Mutating an antibody against a 4Fe-4S ferredoxin

A charged glutamate sits between two phenylalanines on a helix of our target, a 4Fe-4S ferredoxin, facing an antibody Fv. All structures and binding effects here are computed predictions, and none is measured.

Target: MSEENEEEDLTRRRLLKLAERQKIKLPRGKVIIIKDRCKGCGFCIEFCPQGVLVQSEEFNALGYHPPKLVEEPPFKVCINCSFCTSICPEFAIFSIPLEEEEEKEYG

Starting antibody: VH: EVQLVQSGAEVKKPGSSVKVSCKASGGTFSIVVYSWVRQAPGQGLEWMGVILANPGIVNYAQKFQGRVTITADESTSTAYMELSSLRSEDTAVYYCARRDISGPFQLYWGQGTLVTVSS VL: NFMLTQPHSVSESPGKTVTISCTRSSGSISSYYVQWYQQRPGSAPTTVIYENSKRPSGVPDRFSGSIDSSSNSASLTISGLKTEDEADYYCQSDDHSLRIHVFGGGTKLTVL

Computed backbone of the complex, before any changes:
């Protein structure tokens, strides 16, 4: 393990502790995926600001692999930023707010 | 049809930086991606990075992480690539390429910018 | 990370057909779009195939692209070869999950 990786890991841990002390809560969202609209361009996956979209293993009716949500709490989570909503030309993916009851189930 | 015009050739000394511009015209699209690709003399195409122009999210090839900065100014339809700490092996033609993600999924290429790094 | 492997060179006579392969080293070639670019000496690349098999306007229908999942490869096929087809050809595929954009090593096509 390089010294650079150790410093990055330590920096990330300190940032997480600061967020907890300041009681910063990330807004939470989920994504709605209309699988058969997806044409597999991949840019929602690549450019998701939270990095929480991956390619699924399934094929839709058009023969493409649609995206799916994969989260790693506490910070690598969907935050309902609407980025995927704004960039998908097929309207195959969009984000919505996650309700507190749903957050517990997801969580 | 979209046309990309890049800034002119440059001669640089080792250790300096270069910034290449890429101006797009003829497009009316709202969601665009620019890629930067270089080609050393007699060699193949090498991806350097990509930017989603609005809001300016970048993804750099690991080889160039820390030396490359890619930006875009949608008000002028111009993308930029800056490469720092230049070495002789950075001598190459630098291409920009552009696609509109709401249209056909194809790249349109600029004419290339020769950057020569020599002492 | 992955590589796209192309033959270094291919040659064929005018009027004949050539196929240039592009093999993905790991992960599936079918996961994301494959493009093909033509580059004549001293010129910028131009797209001859996008989205695996589609041609831009102005590209003759003698250029075709295909995917073969069993060999994990893409192919560019040029039929009715003309001397003007002599160029370097690159395949390209972006893996948006790995966040890397990969070009094949390039193939020099000689038309004898």
């Amino acid at each position: 393990m390089s010294e650079e990786n150790e410093e990055e890991d330590l920096t990330r841990r300190r940032l997480l502790k600061l967020a907890e002390r300041q009681k910063i809560k990330l807004p939470r969202g989920k994504v709605i995926i209309i699988k058969d609209r997806c044409k597999g361009c991949g840019f929602c996956i690549e450019f998701c600001p939270q990095g929480v979209l991956v390619q699924s293993e399934e094929f839709n009716a058009l023969g493409y692999h649609p995206p799916k949500l994969v989260e790693e709490p506490p910070f690598k989570v969907c935050i309902n930023c609407s980025f995927c909503t704004s960039i998908c030309p097929e309207f195959a993916i969009f984000s919505i707010p996650l309700e507190e009851e749903e957050e517990k189930e997801y969580g | 049809e979209v046309q990309l015009v890049q800034s002119g050739a440059e001669v640089k000394k080792p250790g300096s930086s270069v910034k290449v511009s890429c101006k797009a015209s003829g497009g009316t699209f709202s969601i665009v991606v620019y890629s930067w690709v270089r080609q050393a003399p007699g060699q193949g195409l090498e991806w350097m990075g990509v930017i989603l122009a609005n809001p300016g999210i970048v993804n750099y090839a690991q080889k160039f992480q820390g030396r490359v900065t890619i930006t875009a100014d949608e008000s002028t339809s111009t993308a930029y690539m800056e490469l720092s700490s230049l070495r002789s092996e950075d001598t190459a033609v630098y291409y920009c390429a552009r696609r509109d993600i709401s249209g056909p999924f194809q790249l349109y290429w600029g004419q290339g910018t020769l950057v020569t790094v020599s002492s | 990370n992955f590589m796209l492997t192309q033959p270094h060179s291919v040659s064929e006579s005018p009027g004949k057909t050539v196929t240039i392969s592009c093999t993905r080293s790991s992960g599936s070639i079918s996961s994301y779009y494959v493009q093909w670019y033509q580059q004549r000496p001293g010129s910028a690349p131009t797209t001859v195939i996008y989205e695996n098999s589609k041609r831009p306007s102005g590209v003759p229908d003698r250029f075709s692209g295909s995917i073969d999942s069993s060999s994990n490869s893409a192919s560019l096929t040029i039929s009715g070869l003309k001397t003007e087809d002599e160029a370097d050809y690159y395949c390209q595929s972006d893996d948006h999950s790995l966040r890397i954009h990969v070009f094949g090593g390039g193939t020099k096509l000689t038309v004898l």

HC and LC mark the antibody's heavy and light chains, each numbered sequentially, and unmarked residues belong to the target. Each mutant is compared with its parent, the best design so far, and only improvements carry forward.

Are HC V33A and HC L52N harmful or helpful to the complex? Harmful, by prediction. In the parent, HC V33 in CDR-H1 rests against F43, and HC L52 in CDR-H2 against F47 and F83. The mutant cannot be placed reliably, but small alanine and polar asparagine plausibly cover these rings less well.

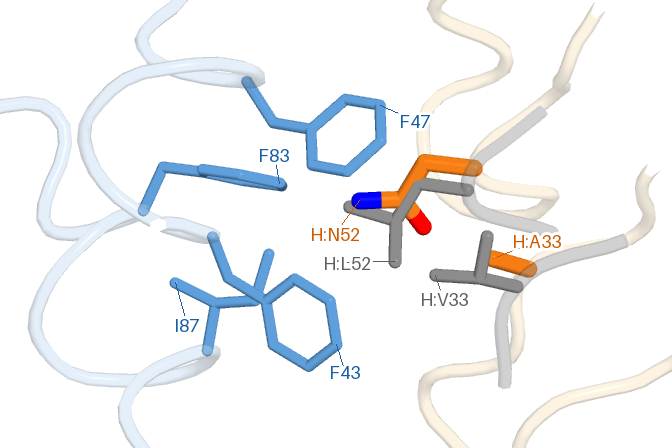
HC L52N and HC V33A, with old side chains gray, new ones orange, and target F43, F47, F83 and I87 blue. Dashes in these pictures mark polar contacts in a single prediction; the discussion ignores those that don't recur across predictions.

Does the mutant with HC S102A and LC H96E retain less affinity than the parent? Yes, it is predicted to retain less. HC S102 in CDR-H3 touches P89, while LC H96 in CDR-L3 hydrogen-bonds to E46 and the C41 backbone. The new geometry is uncertain, though a glutamate here might repel E46.

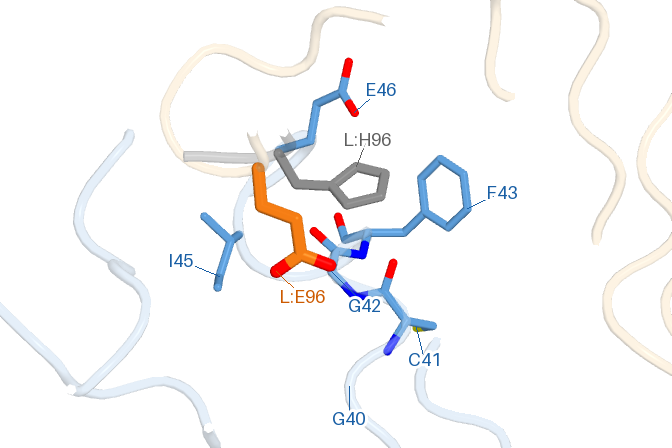
LC H96E, laid onto the parent's pose, near C41, F43 and E46.

Do HC I31Y and HC V33L rate as positive, negative or null for predicted affinity? Null, most likely. In CDR-H1, tyrosine meets I87 as isoleucine does, and leucine keeps F43 while reaching F47. The extra bulk seems tolerated without benefit, so the parent stays.

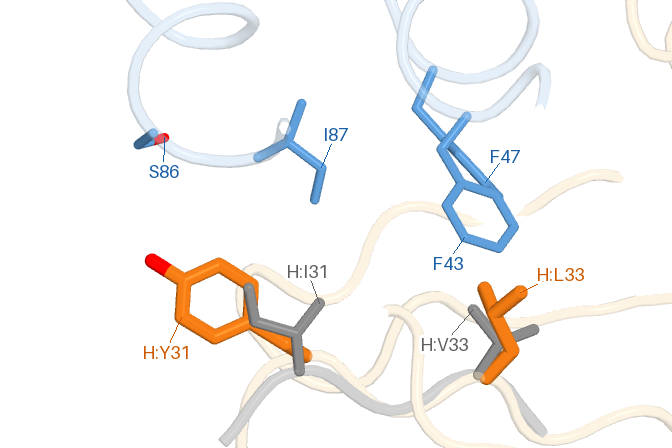
HC I31Y and HC V33L near F43, F47 and I87, with the parent laid onto the mutant's pose.

Does modelled binding get worse or better with HC V33Y and LC H101N? Worse, most likely. Tyrosine may crowd F43, where valine fits, and asparagine may miss the hydrogen bond from LC H101 in CDR-L3 to E46. Without a dependable structure, both remain guesses.

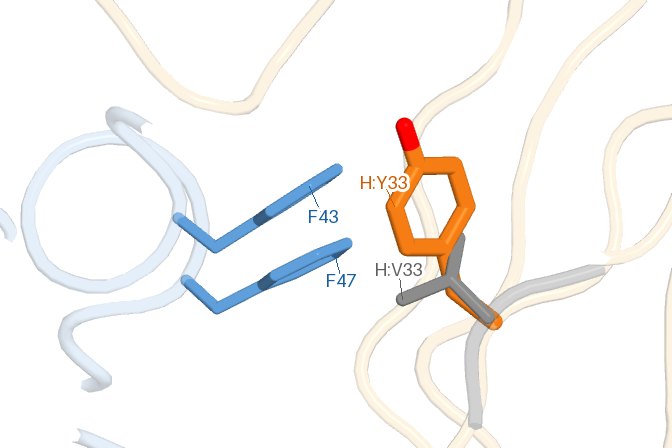
HC V33Y, laid onto the parent's pose, beside F43 and F47.

Do HC I57M and LC S97R harm or help the complex? They are predicted to help, and both carry forward. Flexible methionine in CDR-H2 keeps isoleucine's contacts with F47 and F83. In CDR-L3, serine only grazes I45 and Q55, whereas arginine lies against V54, and its charge may suit this acidic target. Elsewhere, HC L52 gains packing with I87, HC N59 with E46, and LC H101 with F43. Neither mutation can be credited alone.

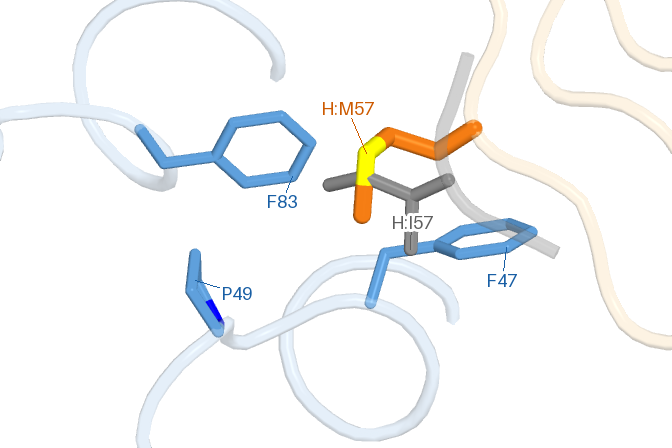
HC I57M beside F47, P49 and F83.

Does the mutant with HC I31Y and LC H96V retain less affinity than this new parent? Yes, its computed affinity is lower. Tyrosine preserves the contacts with I87 and P89. Valine still touches G42, I45 and E46, but loses F43 and histidine's hydrogen bonds to C41 and E46, making it the likelier cause.

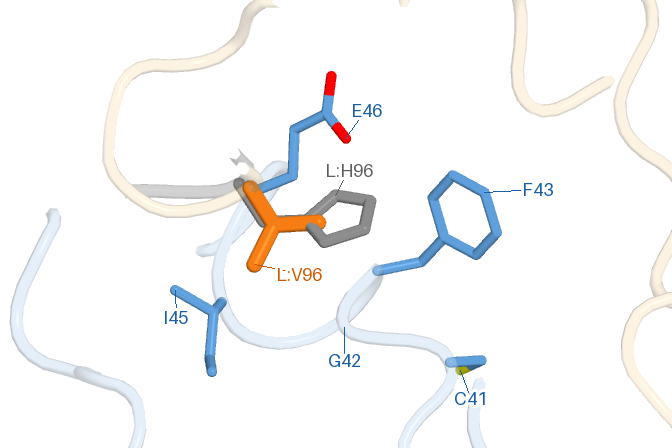
LC H96V near C41, G42, F43, I45 and E46.

Are HC M57F and HC N59M positive, negative or null for affinity? Strongly negative, the prediction says. In CDR-H2, a rigid ring may fit between F47 and F83 less easily than methionine, and replacing HC N59 removes its hydrogen bond to E46. No trustworthy pose is available to check either explanation.

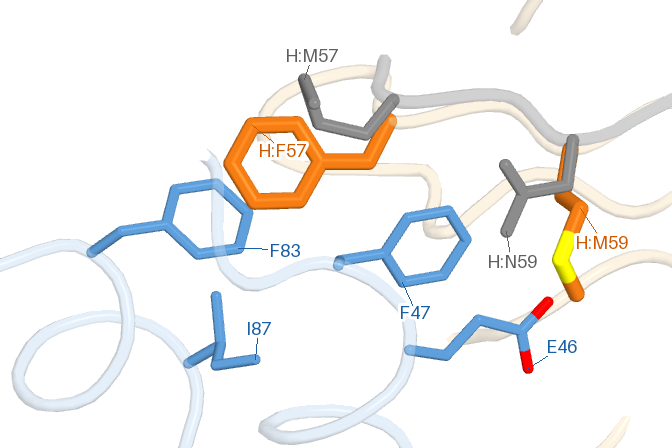
HC M57F and HC N59M, laid onto the parent's pose, near E46, F47 and F83.

Is binding expected to get worse or better with LC Y32F and LC R99L? Far worse, most likely. LC Y32 in CDR-L1 leans on Q55 and loses only a hydroxyl. LC R99 in CDR-L3 lies along E46 and hydrogen-bonds to its backbone, which a leucine side chain cannot do. That may be the greater loss, although the mutant's placement is unresolved.

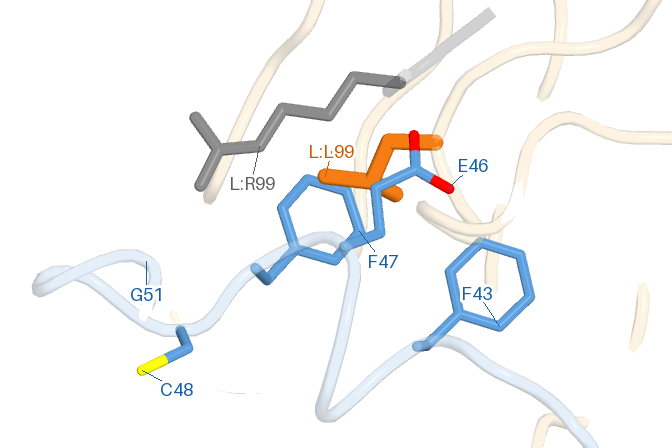
LC R99L, laid onto the parent's pose, near E46, F47 and C48.

Is pairing HC P55F with LC H96Y harmful or helpful? Harmful, as modelled. In CDR-H2, phenylalanine extends proline's F83 contact to S86 and I87. Tyrosine keeps the bond to the C41 backbone but drops the one to E46, and some packing elsewhere disappears. Broader coverage apparently fails to offset those losses.

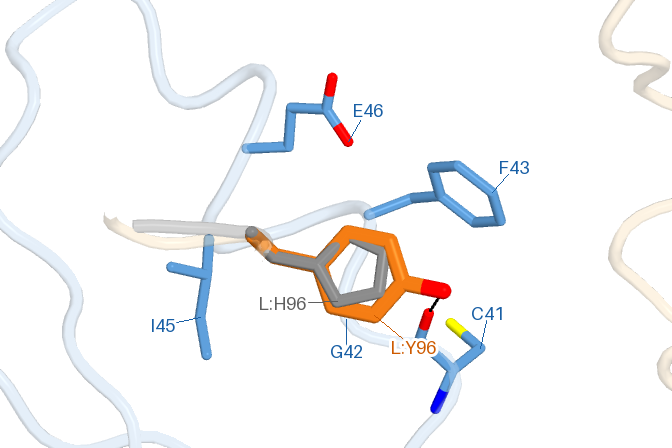
LC H96Y beside C41, F43, I45 and E46.

Does the mutant with HC V50Y and HC L52I retain less affinity? Yes, far less is predicted. In CDR-H2, HC V50 just brushes E46 and F47, while HC L52 nestles against F47, F83 and I87. Tyrosine may overfill the space and isoleucine's earlier branch may disturb the fit, but the new contacts cannot be assigned reliably.

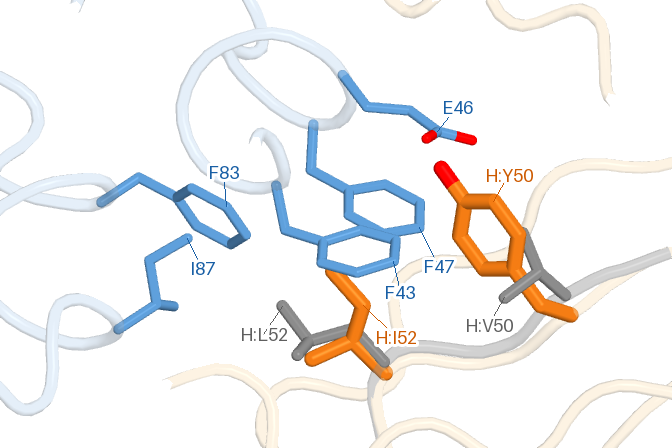
HC L52I and HC V50Y, laid onto the parent's pose, near E46, F47, F83 and I87.

How do HC I101V and LC R99K rate for predicted affinity: positive, negative or null? Strongly negative, most likely. Valine in CDR-H3 keeps F43 and P89 and adds C41. Lysine preserves the charge and still touches E46, but loses the backbone hydrogen bond, and other packing with I87, E46 and F43 is lost. Together with the leucine mutant, this suggests that arginine's reach and hydrogen bonding matter beyond its charge.

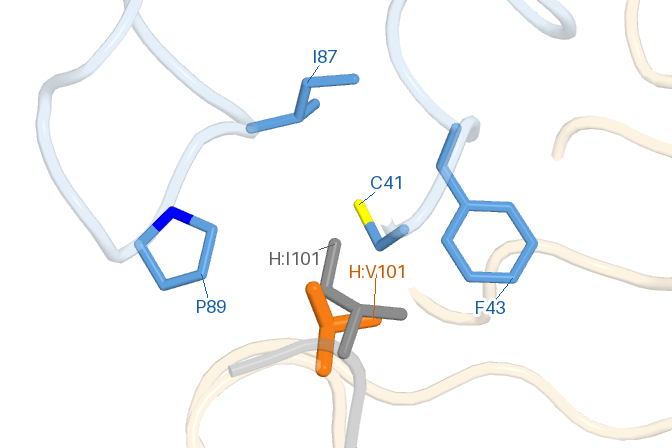
HC I101V among C41, F43, I87 and P89.

Does computed binding get worse or better with HC R99Q and LC Y32L? Much worse, most likely. HC R99 in CDR-H3 only skims C41 and F43, while LC Y32 offers Q55 a flat ring that leucine lacks. The mutant has no reliable pose, and these modest parent contacts do not explain so large a drop.

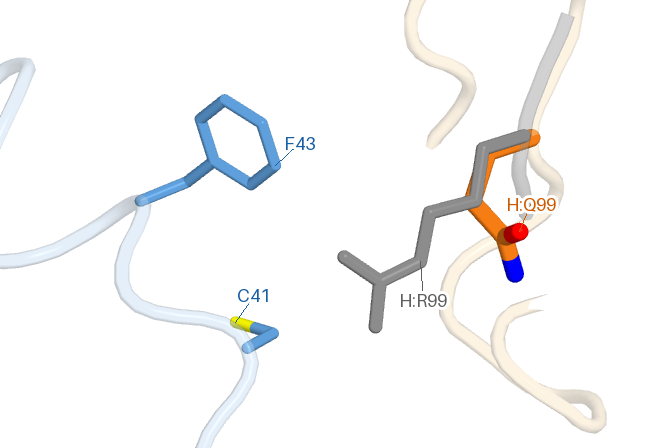
HC R99Q, laid onto the parent's pose, beside C41 and F43.

Are LC H96Y and LC R97E harmful or helpful to the complex? Harmful, according to the prediction. Tyrosine again keeps the C41 hydrogen bond and loses the one to E46. Glutamate maintains contact with V54 and even bonds to the Q55 backbone, but its negative charge may be unwelcome on an acidic target.

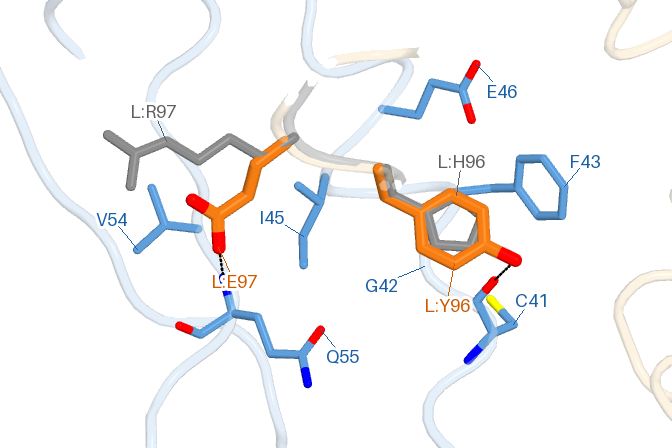
LC H96Y and LC R97E near C41, E46, V54 and Q55.

Does the mutant with HC P55L and HC R99L retain less affinity than the parent? No, it is predicted to hold more, and it becomes the parent. HC L55 trades proline's F83 contact for I87, and HC L99 settles against F43, which arginine scarcely reaches. HC F105 also gains F43, although HC I31 loses I87 and HC L52 loses F83. Leucines plausibly suit this oily surface, but their separate contributions are unknown.

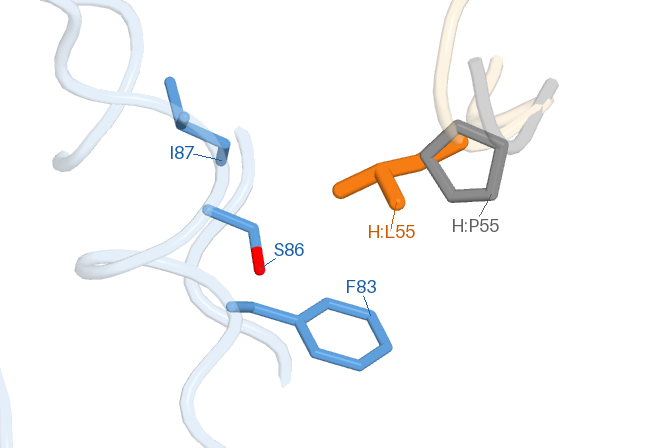
HC P55L near F83, S86 and I87, with the parent laid onto the mutant's pose.

Do HC I101L and LC Y33N rate as positive, negative or null for modelled affinity? Positive, most likely, and both are kept. Leucine touches F43 and P89 just as isoleucine does. In CDR-L1, asparagine gives up tyrosine's hydrogen bond to the K39 backbone and its contact with Y64, and hardly reaches G40. Meanwhile HC I31 regains I87, and HC F105 exchanges F43 for K39. These contacts do not clearly explain the gain.

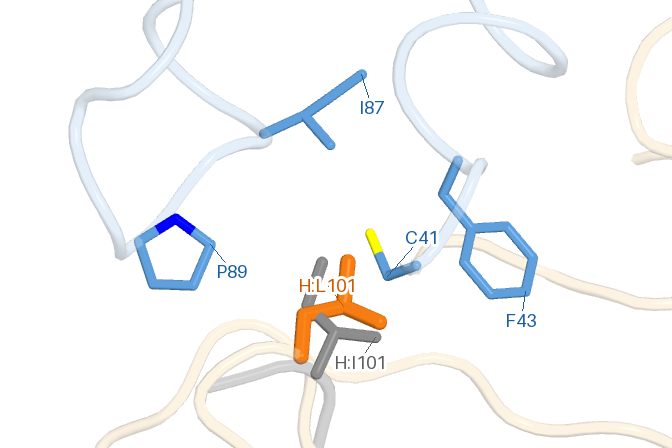
HC I101L among C41, F43, I87 and P89.

Does predicted binding get worse or better with HC F105Y and LC E51T? Worse, most likely. In CDR-H3, either ring meets K39 and C41. In CDR-L2, the shorter threonine touches Y64 but loses glutamate's hydrogen bond to it. That is a plausible cause, though contacts with P89, I87 and I45 also slip elsewhere.

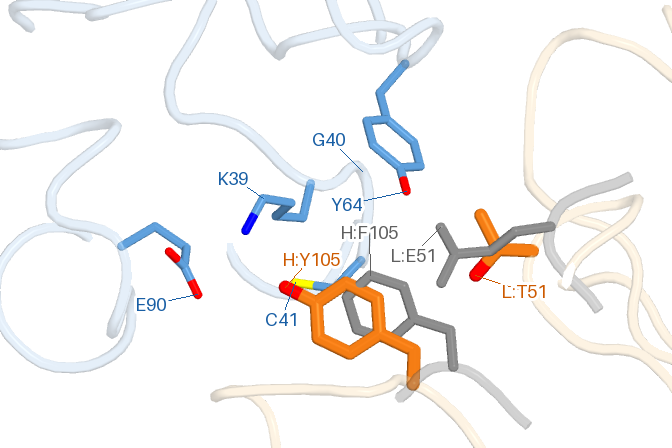
HC F105Y and LC E51T near K39, C41 and Y64.

The best design overall carries HC P55L, HC I57M, HC R99L, HC I101L, LC Y33N and LC S97R. It is predicted to bind far better than the starting antibody, with moderate confidence in the modelled interface.

Final antibody: VH: EVQLVQSGAEVKKPGSSVKVSCKASGGTFSIVVYSWVRQAPGQGLEWMGVILANLGMVNYAQKFQGRVTITADESTSTAYMELSSLRSEDTAVYYCARLDLSGPFQLYWGQGTLVTVSS VL: NFMLTQPHSVSESPGKTVTISCTRSSGSISSYNVQWYQQRPGSAPTTVIYENSKRPSGVPDRFSGSIDSSSNSASLTISGLKTEDEADYYCQSDDHRLRIHVFGGGTKLTVL

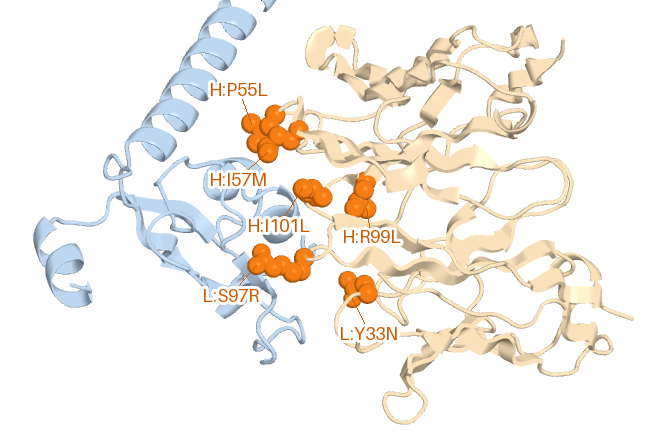
The whole final complex, with the target pale blue, the antibody pale orange, and side chains that differ from the start as orange spheres.

What does this target want from a binder? Since every mutant pairs two mutations, preferences at single positions are inferences. The predictions favor nonpolar, mostly aliphatic side chains over the hydrophobic patch: HC V33, HC L99 and HC L101 on F43, HC L52 on F47 and I87, HC M57 on F47 and F83, and HC I31 and HC L55 on I87.

Around E46, they favor hydrogen-bonding partners: HC N59, LC H96, LC H101 and, for the backbone, LC R99. Toward the edge, they favor arginine at LC 97 reaching the G51 and L53 backbones, tyrosine at LC 32 against Q55, and glutamate at LC 51 bonding to Y64.

They disfavor small or polar replacements at HC 33 and HC 52, bulky rings at HC 33, HC 50 and HC 57, and negative charge at LC 96 or LC 97. Most consistently, they disfavor replacing the hydrogen-bonding partners of E46, even with similar side chains.